Antibody Fv variants against a core-binding (CB) domain-containing protein

Target, core-binding (CB) domain-containing protein (possibly a single domain of it): METKKEKMSWQELLIVYLEFKQLRKQTIYNYQRYIEAFTRFFNRDFTDINSINHKTVSNFRGHILEVRQCKNVTWNSYCRHFKALMGFGIEHGLVIQKKIHLIRC

Starting Fv, with heavy (HC) and light (LC) chains each numbered sequentially: VH: EVQLVESGGGLVQPGRSLRLSCTASGFTLDNKYMSWVRQAPGKGLEWVAEIIKLGTFTHTEYAESVKGRFTISRDDSKSIVYLQMNSLRTEDTALYYCTRVEWFPPPGSDIYYAGMDVWGKGTTVTVSS VL: DIQMTQSPSSVSASVGDRVTITCRASQSISERLNWYQQKPGKAPKLLIYAADTLQSGVPSRFSGSGSGTDFTLTISSLQPEDFASYFCQQSDDYRPTFGGGTKVEME

Predicted starting complex, target first:
């Protein structure tokens, strides 16, 4: 029985997720790259998954699309990866359940 | 300054074991895929094994010809990648290269592609009676 | 595993010639194909990644093309230092595989 964690980093969740899943190396690399970009954008002090809100998601989306000038398909890829991690975390009691709807593609 | 140096090769009889080492310098192994590629005398390149380590997560993959006999591992604190070769056969005779797998975005692309961008000079393994 | 079929196995050419080497994958690998150059007695060197993108420091006379299953490496005007073996490699699978190689020789 897994216990709910009051504070969990995206990196910690990714490691647990990777141990449960058999992902292709491209997908593993994409998770790593996207989490690093998210963490770097908000600095190291914003590492707790449960601190995510509408502003953090909106600001990061703006960074990806407007500052880095990435295409919408890239943002959609970010969204899918973060949604998969959060969904896994909710399923396993690692993440507060109300947060997944904040990640919009 | 980025360099890979292989060691531990030699002449051994079939059925014996060898352990190859690959010492990395000029970069850290963190989040890098590391690989072994071999080349039999007068032959082409054959991928042997690959390892990635991300925190406590480790993933390894092996060519079918060596699966069950070879084990790739790494000690990131020492910057060393290992290849443990058990139950050696004459067809394992080759020059063994250590490689770093890096990920590149082509200009103007958001997609990253893997390539073996650093190679050592290799260490020779000869399996003969 | 994805089989990589490379042709020709060797080619005799002179300085200044245009040389074309082909590589075929047994299934689609998109553009996830690399080319390596190996000079005698040396380790391979990454030449092209993502089918058509030159690695830093590679002369512009080298070019790559293709997508899916059929790929080509072209040397537009062969130079003395280009006599070497060339290998394609797919990077789409967990188990990367190499083509059999093409030896480019002086004739």
């Amino acid at each position: 029985m897994e216990t709910k964690k009051e504070k969990m980093s995206w990196q910690e969740l990714l490691i647990v997720y990777l141990e449960f899943k058999q992902l292709r190396k491209q997908t593993i690399y994409n998770y790593q790259r996207y989490i690093e970009a998210f963490t770097r954008f908000f600095n190291r002090d914003f590492t707790d998954i449960n601190s995510i809100n509408h502003k953090t998601v909106s600001n990061f989306r703006g960074h990806i699309l407007e500052v880095r000038q990435c295409k919408n398909v890239t943002w959609n890829s970010y969204c899918r990866h973060f949604k998969a991690l959060m969904g896994f975390g909710i399923e396993h009691g690692l993440v507060i359940q109300k947060k997944i709807h904040l990640i919009r593609c | 300054e980025v360099q890979l140096v292989e060691s531990g090769g030699g002449l051994v009889q079939p059925g014996r074991s060898l352990r190859l080492s690959c010492t990395a310098s000029g970069f850290t192994l963190d989040n890098k895929y590391m690989s072994w590629v071999r080349q039999a005398p007068g032959k082409g390149l054959e991928w042997v094994a690959e390892i990635i380590k991300l925190g406590t997560f480790t993933h390894t993959e092996y060519a079918e010809s060596v699966k069950g006999r070879f084990t790739i591992s790494r000690d990131d604190s020492k910057s060393i990648v290992y290849l443990q070769m058990n139950s050696l056969r004459t067809e394992d005779t080759a020059l063994y290269y250590c490689t770093r797998v890096e990920w590149f975005p082509p200009p103007g692309s958001d997609i990253y592609y893997a390539g073996m961008d650093v190679w050592g000079k290799g260490t020779t393994v000869t399996v003969s009676s | 595993d994805i089989q990589m079929t490379q042709s020709p196995s060797s080619v005799s050419a002179s300085v200044g010639d245009r040389v074309t080497i082909t590589c075929r994958a047994s299934q689609s690998i998109s553009e996830r194909l690399n080319w390596y150059q190996q000079k005698p007695g040396k380790a391979p060197k990454l030449l092209i990644y993502a089918a058509d993108t030159l690695q830093s420091g590679v002369p512009s006379r080298f070019s790559g093309s293709g997508s899916g299953t059929d790929f080509t490496l072209t040397i537009s005007s062969l130079q003395p230092e280009d006599f070497a073996s060339y290998f394609c490699q797919q990077s789409d699978d967990y188990r990367p595989t190499f083509g059999g190689g093409t030896k480019v020789e002086m004739e």

All structures and binding outcomes described here were predicted by computation, and none came from an assay.

Trial 1. HC Y33W replaced a CDR-H1 tyrosine that lay against target K25. Predicted binding was improved, and the variant became the reference. The tryptophan kept the K25 contact, reached target I28 and Y29, and hydrogen-bonded to target Q32, as did the backbone of HC N31. The larger ring probably covered more of this helix face while supplying a hydrogen-bond donor.

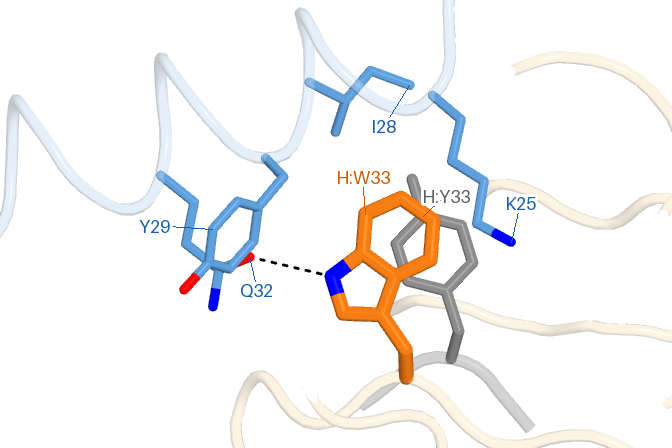
HC Y33W with target K25, I28, Y29 and Q32, showing the old side chain in gray, the new one in orange and target residues in blue. These views use one predicted model apiece and draw its polar contacts as dashes; the description keeps to bonds found in a majority of the models.

Trial 2. HC E50R and HC L54F were combined in CDR-H2, where E50 formed a salt bridge with target K25 and L54 rested against target Q32. The pair was predicted to diminish binding greatly. No reliable bound arrangement emerged. Placing arginine opposite a lysine plausibly turned attraction into repulsion, but the bulkier phenylalanine could also have contributed.

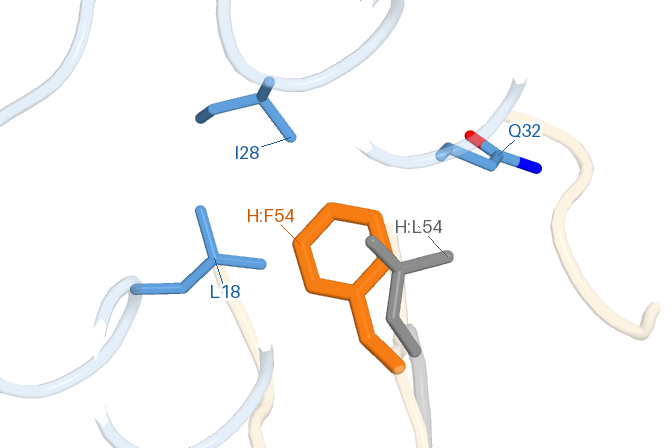
HC L54F, with the variant superimposed on the reference pose, beside target L18, I28 and Q32.

Trial 3. HC W103F shrank a CDR-H3 ring that contacted target K25, Q26 and Y29. The mutation was computed to be unfavorable. Phenylalanine retained only Y29, and HC W33 lost its own contact with that residue. The smaller ring apparently could not span the same stretch of helix.

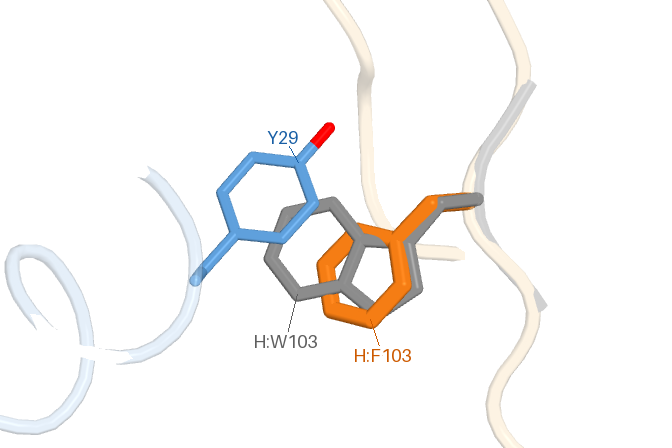
HC W103F beside target Y29, with the reference binder superimposed on the new pose.

Trial 4. HC W103K put a flexible, positively charged side chain in place of the same tryptophan over target K25, Q26 and Y29. Predicted binding was sharply reduced, and the Fv could not be placed with confidence. Lysine lacked the broad ring surface, and its charge may have been unwelcome near target K25 and R33.

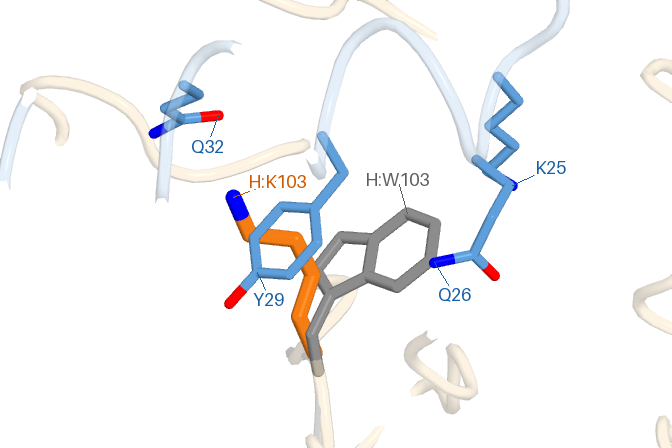
HC W103K, with the variant superimposed on the reference pose, beside target K25, Q26, Y29 and Q32.

Trial 5. HC H59T was paired with HC Y112Q. In CDR-H2, H59 only grazed target I28, whereas Y112 in CDR-H3 lay against target Y29 and R33 and made a backbone hydrogen bond to target Q26. Together the mutations were computed to be strongly unfavorable, leaving no dependable model of the complex. Loss of the tyrosine's aromatic packing was a plausible cause, although neither mutation was tested alone.

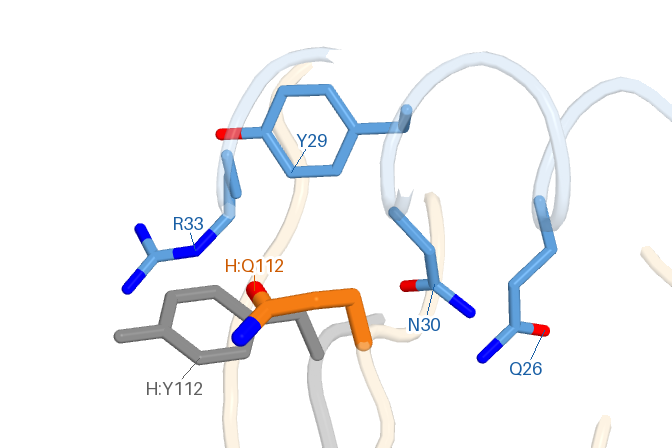
HC Y112Q with target Q26, Y29, N30 and R33.

Trial 6. HC W103R exchanged the tryptophan covering target K25, Q26 and Y29 for arginine. This was predicted to diminish binding severely. As with lysine, the binding geometry was uncertain, which supported the inference that this site tolerated positive charge poorly.

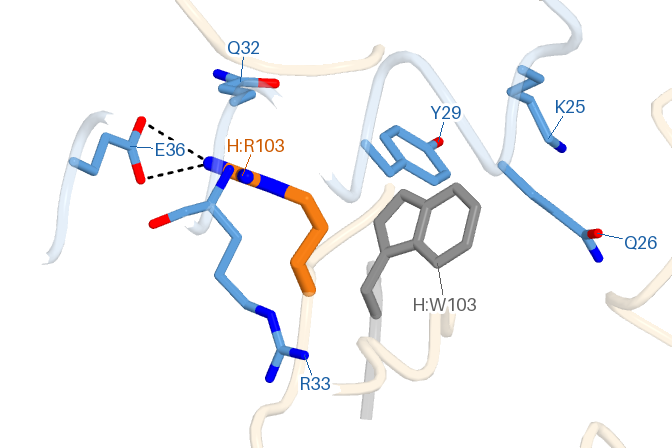
HC W103R with target K25, Q26, Y29, Q32, R33 and E36.

Trial 7. HC W103L substituted a branched aliphatic side chain for the ring on target K25, Q26 and Y29. Predicted binding was essentially unchanged, and the reference kept its tryptophan. The Fv shifted, with leucine contacting target Y29 and R33 and making a backbone hydrogen bond to R33. HC E102 gained a salt bridge with target R33, while HC T56 and the HC D110 backbone gained hydrogen bonds to target E19 and Y34, respectively. The bond from D110 to target T74 was lost, along with the packing of HC Y112 against target Y29. The rearrangement seemed to compensate for the smaller hydrophobic side chain.

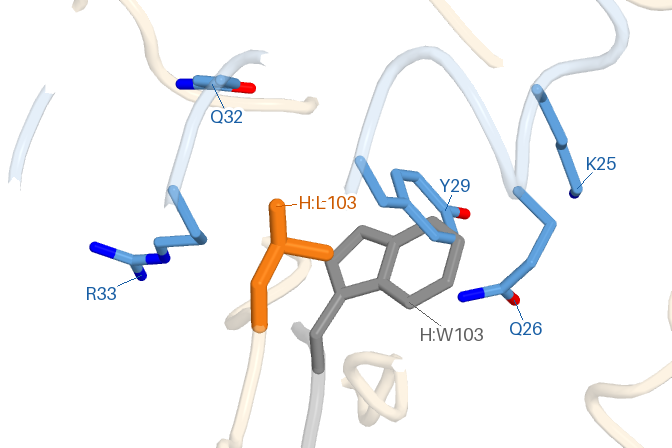
HC W103L with target K25, Q26, Y29, Q32 and R33.

Trial 8. HC T56K altered a CDR-H2 threonine in marginal contact with target I15 and E19. The mutation was computed to be roughly neutral and was not kept. Lysine found no stable partner. HC L54 gained contacts with target L14 and I15, and the HC K53 backbone bonded to target Q32, but HC F57 lost its packing against target L18 and E19, as did HC D110 against target T74. These gains and losses may have cancelled.

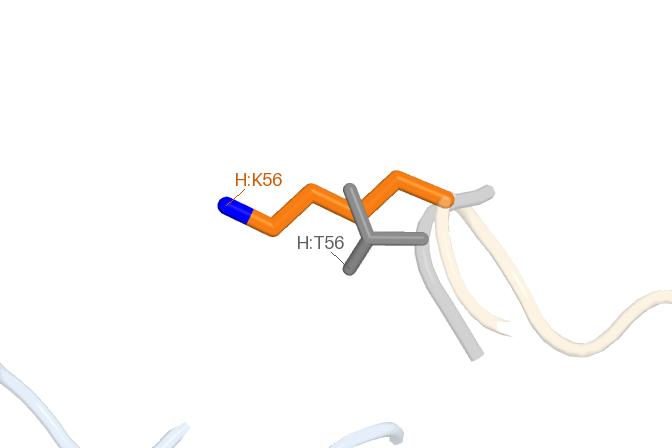
HC T56K, with the reference binder superimposed on the new pose and no target residue near enough to draw.

Trial 9. HC I52L in CDR-H2 and LC D92N in CDR-L3 changed residues that just brushed target Q32 and K25, respectively. The combination was predicted to boost binding, and both mutations entered the reference. L52 lightly touched target I28 and Q32, and N92 had no persistent contact. Elsewhere, hydrogen bonds formed from HC T56 to target E19 and from LC R32 to target Q26. The mutated residues' own contacts did not explain the gain, and neither could be credited alone.

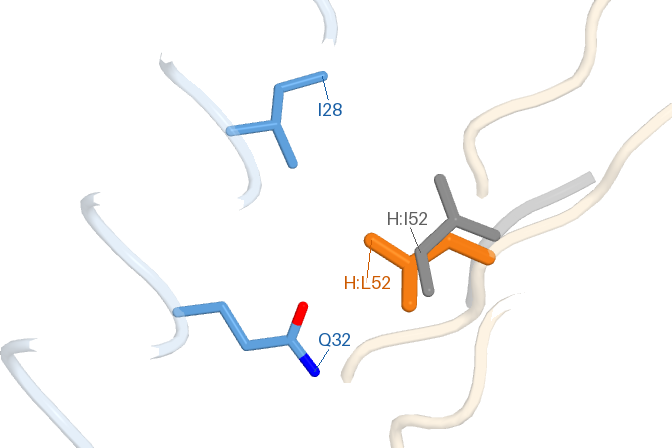
HC I52L with target I28 and Q32.

Trial 10. HC N31F replaced a CDR-H1 asparagine whose backbone hydrogen-bonded to target Q32. Predicted binding was reduced. That bond survived, but HC W33 no longer packed against target Y29, nor HC E50 against target K25. The bulky ring may have disturbed the seating of these other residues.

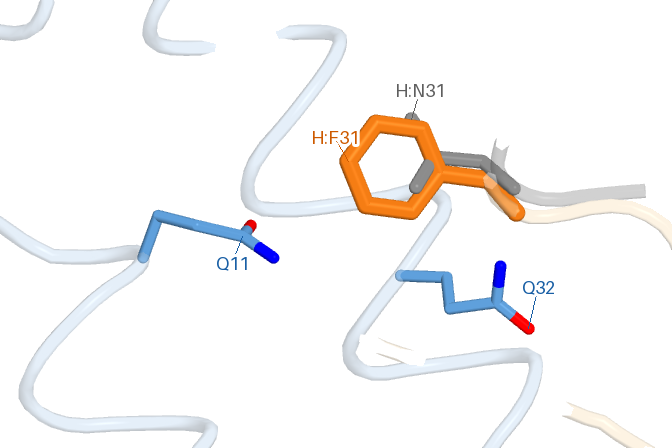
HC N31F with target Q11 and Q32.

Trial 11. HC H59A removed a histidine that by then rested on target I28, and LC P96W enlarged a CDR-L3 residue that skimmed target K25. The pair was computed to be highly unfavorable. Alanine made no lasting contact, and the new tryptophan still hardly reached K25. HC W33 lost its packing against target Y29 and its bond to target Q32, while HC D110 traded a bond to the target K71 backbone for one from its own backbone to target R33. Lost histidine packing, added bulk or a loop loosened without proline could each have been responsible.

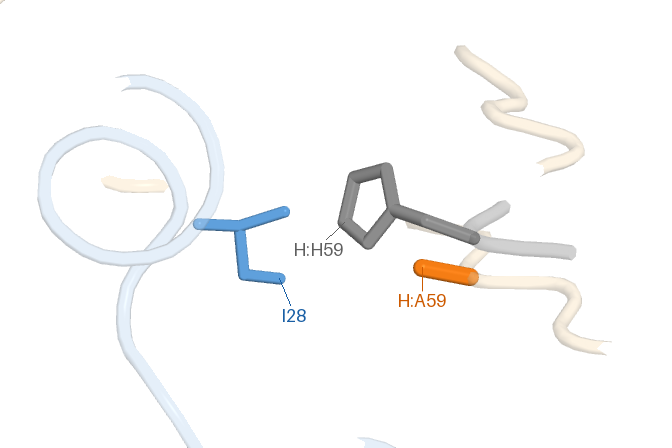
HC H59A with target I28.

Trial 12. LC Y94D changed a CDR-L3 tyrosine that made only glancing contact with target K25 in the reference. Predicted binding was improved, and the mutation was carried forward. Aspartate settled against target R24 and K25 and hydrogen-bonded to the K25 backbone. A short acidic side chain probably suited this basic patch at the start of the helix.

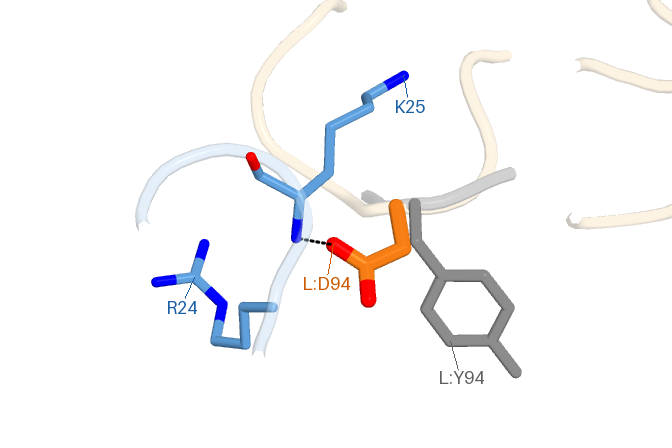
LC Y94D with target R24 and K25.

Trial 13. HC L54T made the residue lying against target Q32 smaller and more polar. It was predicted to diminish binding. Threonine hydrogen-bonded to target Q11 and HC L52 moved against Q32, but HC N31 lost its bond to Q32 and HC W33 its contact with target Y29. The new interactions apparently did not repay those losses.

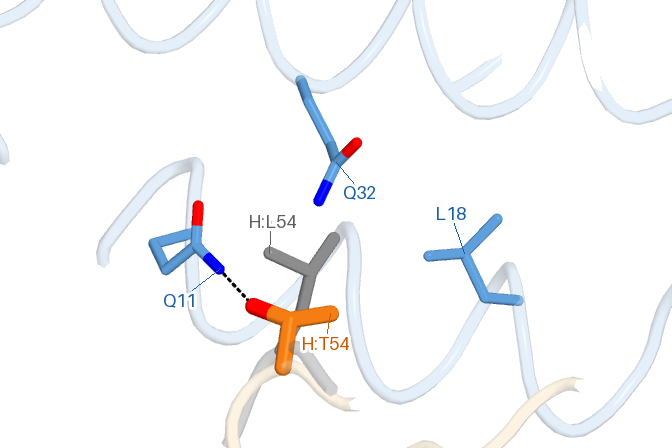
HC L54T with target Q11, L18 and Q32.

Trial 14. HC W33Q removed the ring that covered target K25, I28 and Y29 and bonded to target Q32. Predicted binding was greatly reduced. Glutamine kept only a faint contact with K25, and hydrogen bonds from HC N31, T56 and D110 to target Q32, E19 and K71, respectively, disappeared. This suggested that the tryptophan helped position all three HC loops.

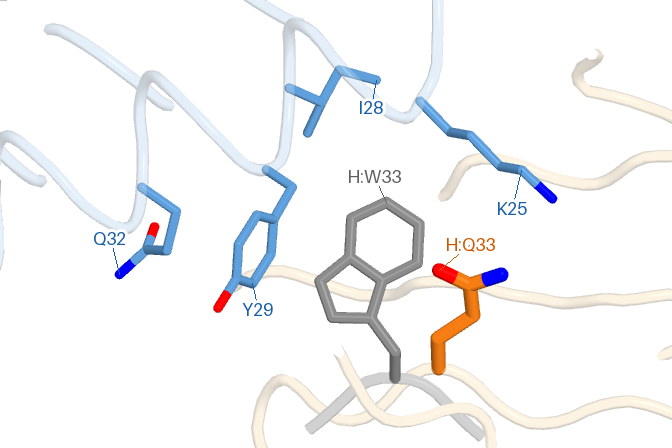
HC W33Q with target K25, I28, Y29 and Q32.

The best design was the reference from trial 12, carrying HC Y33W, HC I52L, LC D92N and LC Y94D. Its predicted binding was far better than that of the starting Fv, and its interface was modelled with confidence.

Final sequence: VH: EVQLVESGGGLVQPGRSLRLSCTASGFTLDNKWMSWVRQAPGKGLEWVAEILKLGTFTHTEYAESVKGRFTISRDDSKSIVYLQMNSLRTEDTALYYCTRVEWFPPPGSDIYYAGMDVWGKGTTVTVSS VL: DIQMTQSPSSVSASVGDRVTITCRASQSISERLNWYQQKPGKAPKLLIYAADTLQSGVPSRFSGSGSGTDFTLTISSLQPEDFASYFCQQSNDDRPTFGGGTKVEME

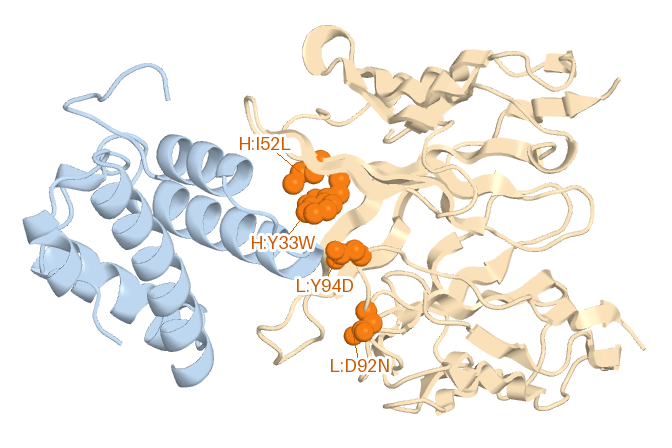
The final complex, with the target in pale blue, the Fv in pale orange and side chains that differ from the start as orange spheres.

Overall, the predictions favored broad aromatic coverage of the target helix from K25 to R33, with tryptophan at HC 33, tryptophan at HC 103 (or leucine, in a shifted pose) and probably tyrosine at HC 112. They favored acidic residues beside target R24 and K25: aspartate at LC 94 and, less certainly, glutamate at HC 50. Leucine was preferred at HC 54 against target Q32, while HC F57 and H59 covered target I28 and HC D110 reached target C70, K71 and T74. The predictions argued against positive charge or phenylalanine at HC 103, glutamine at HC 33, threonine at HC 54 and a bulky ring at HC 31.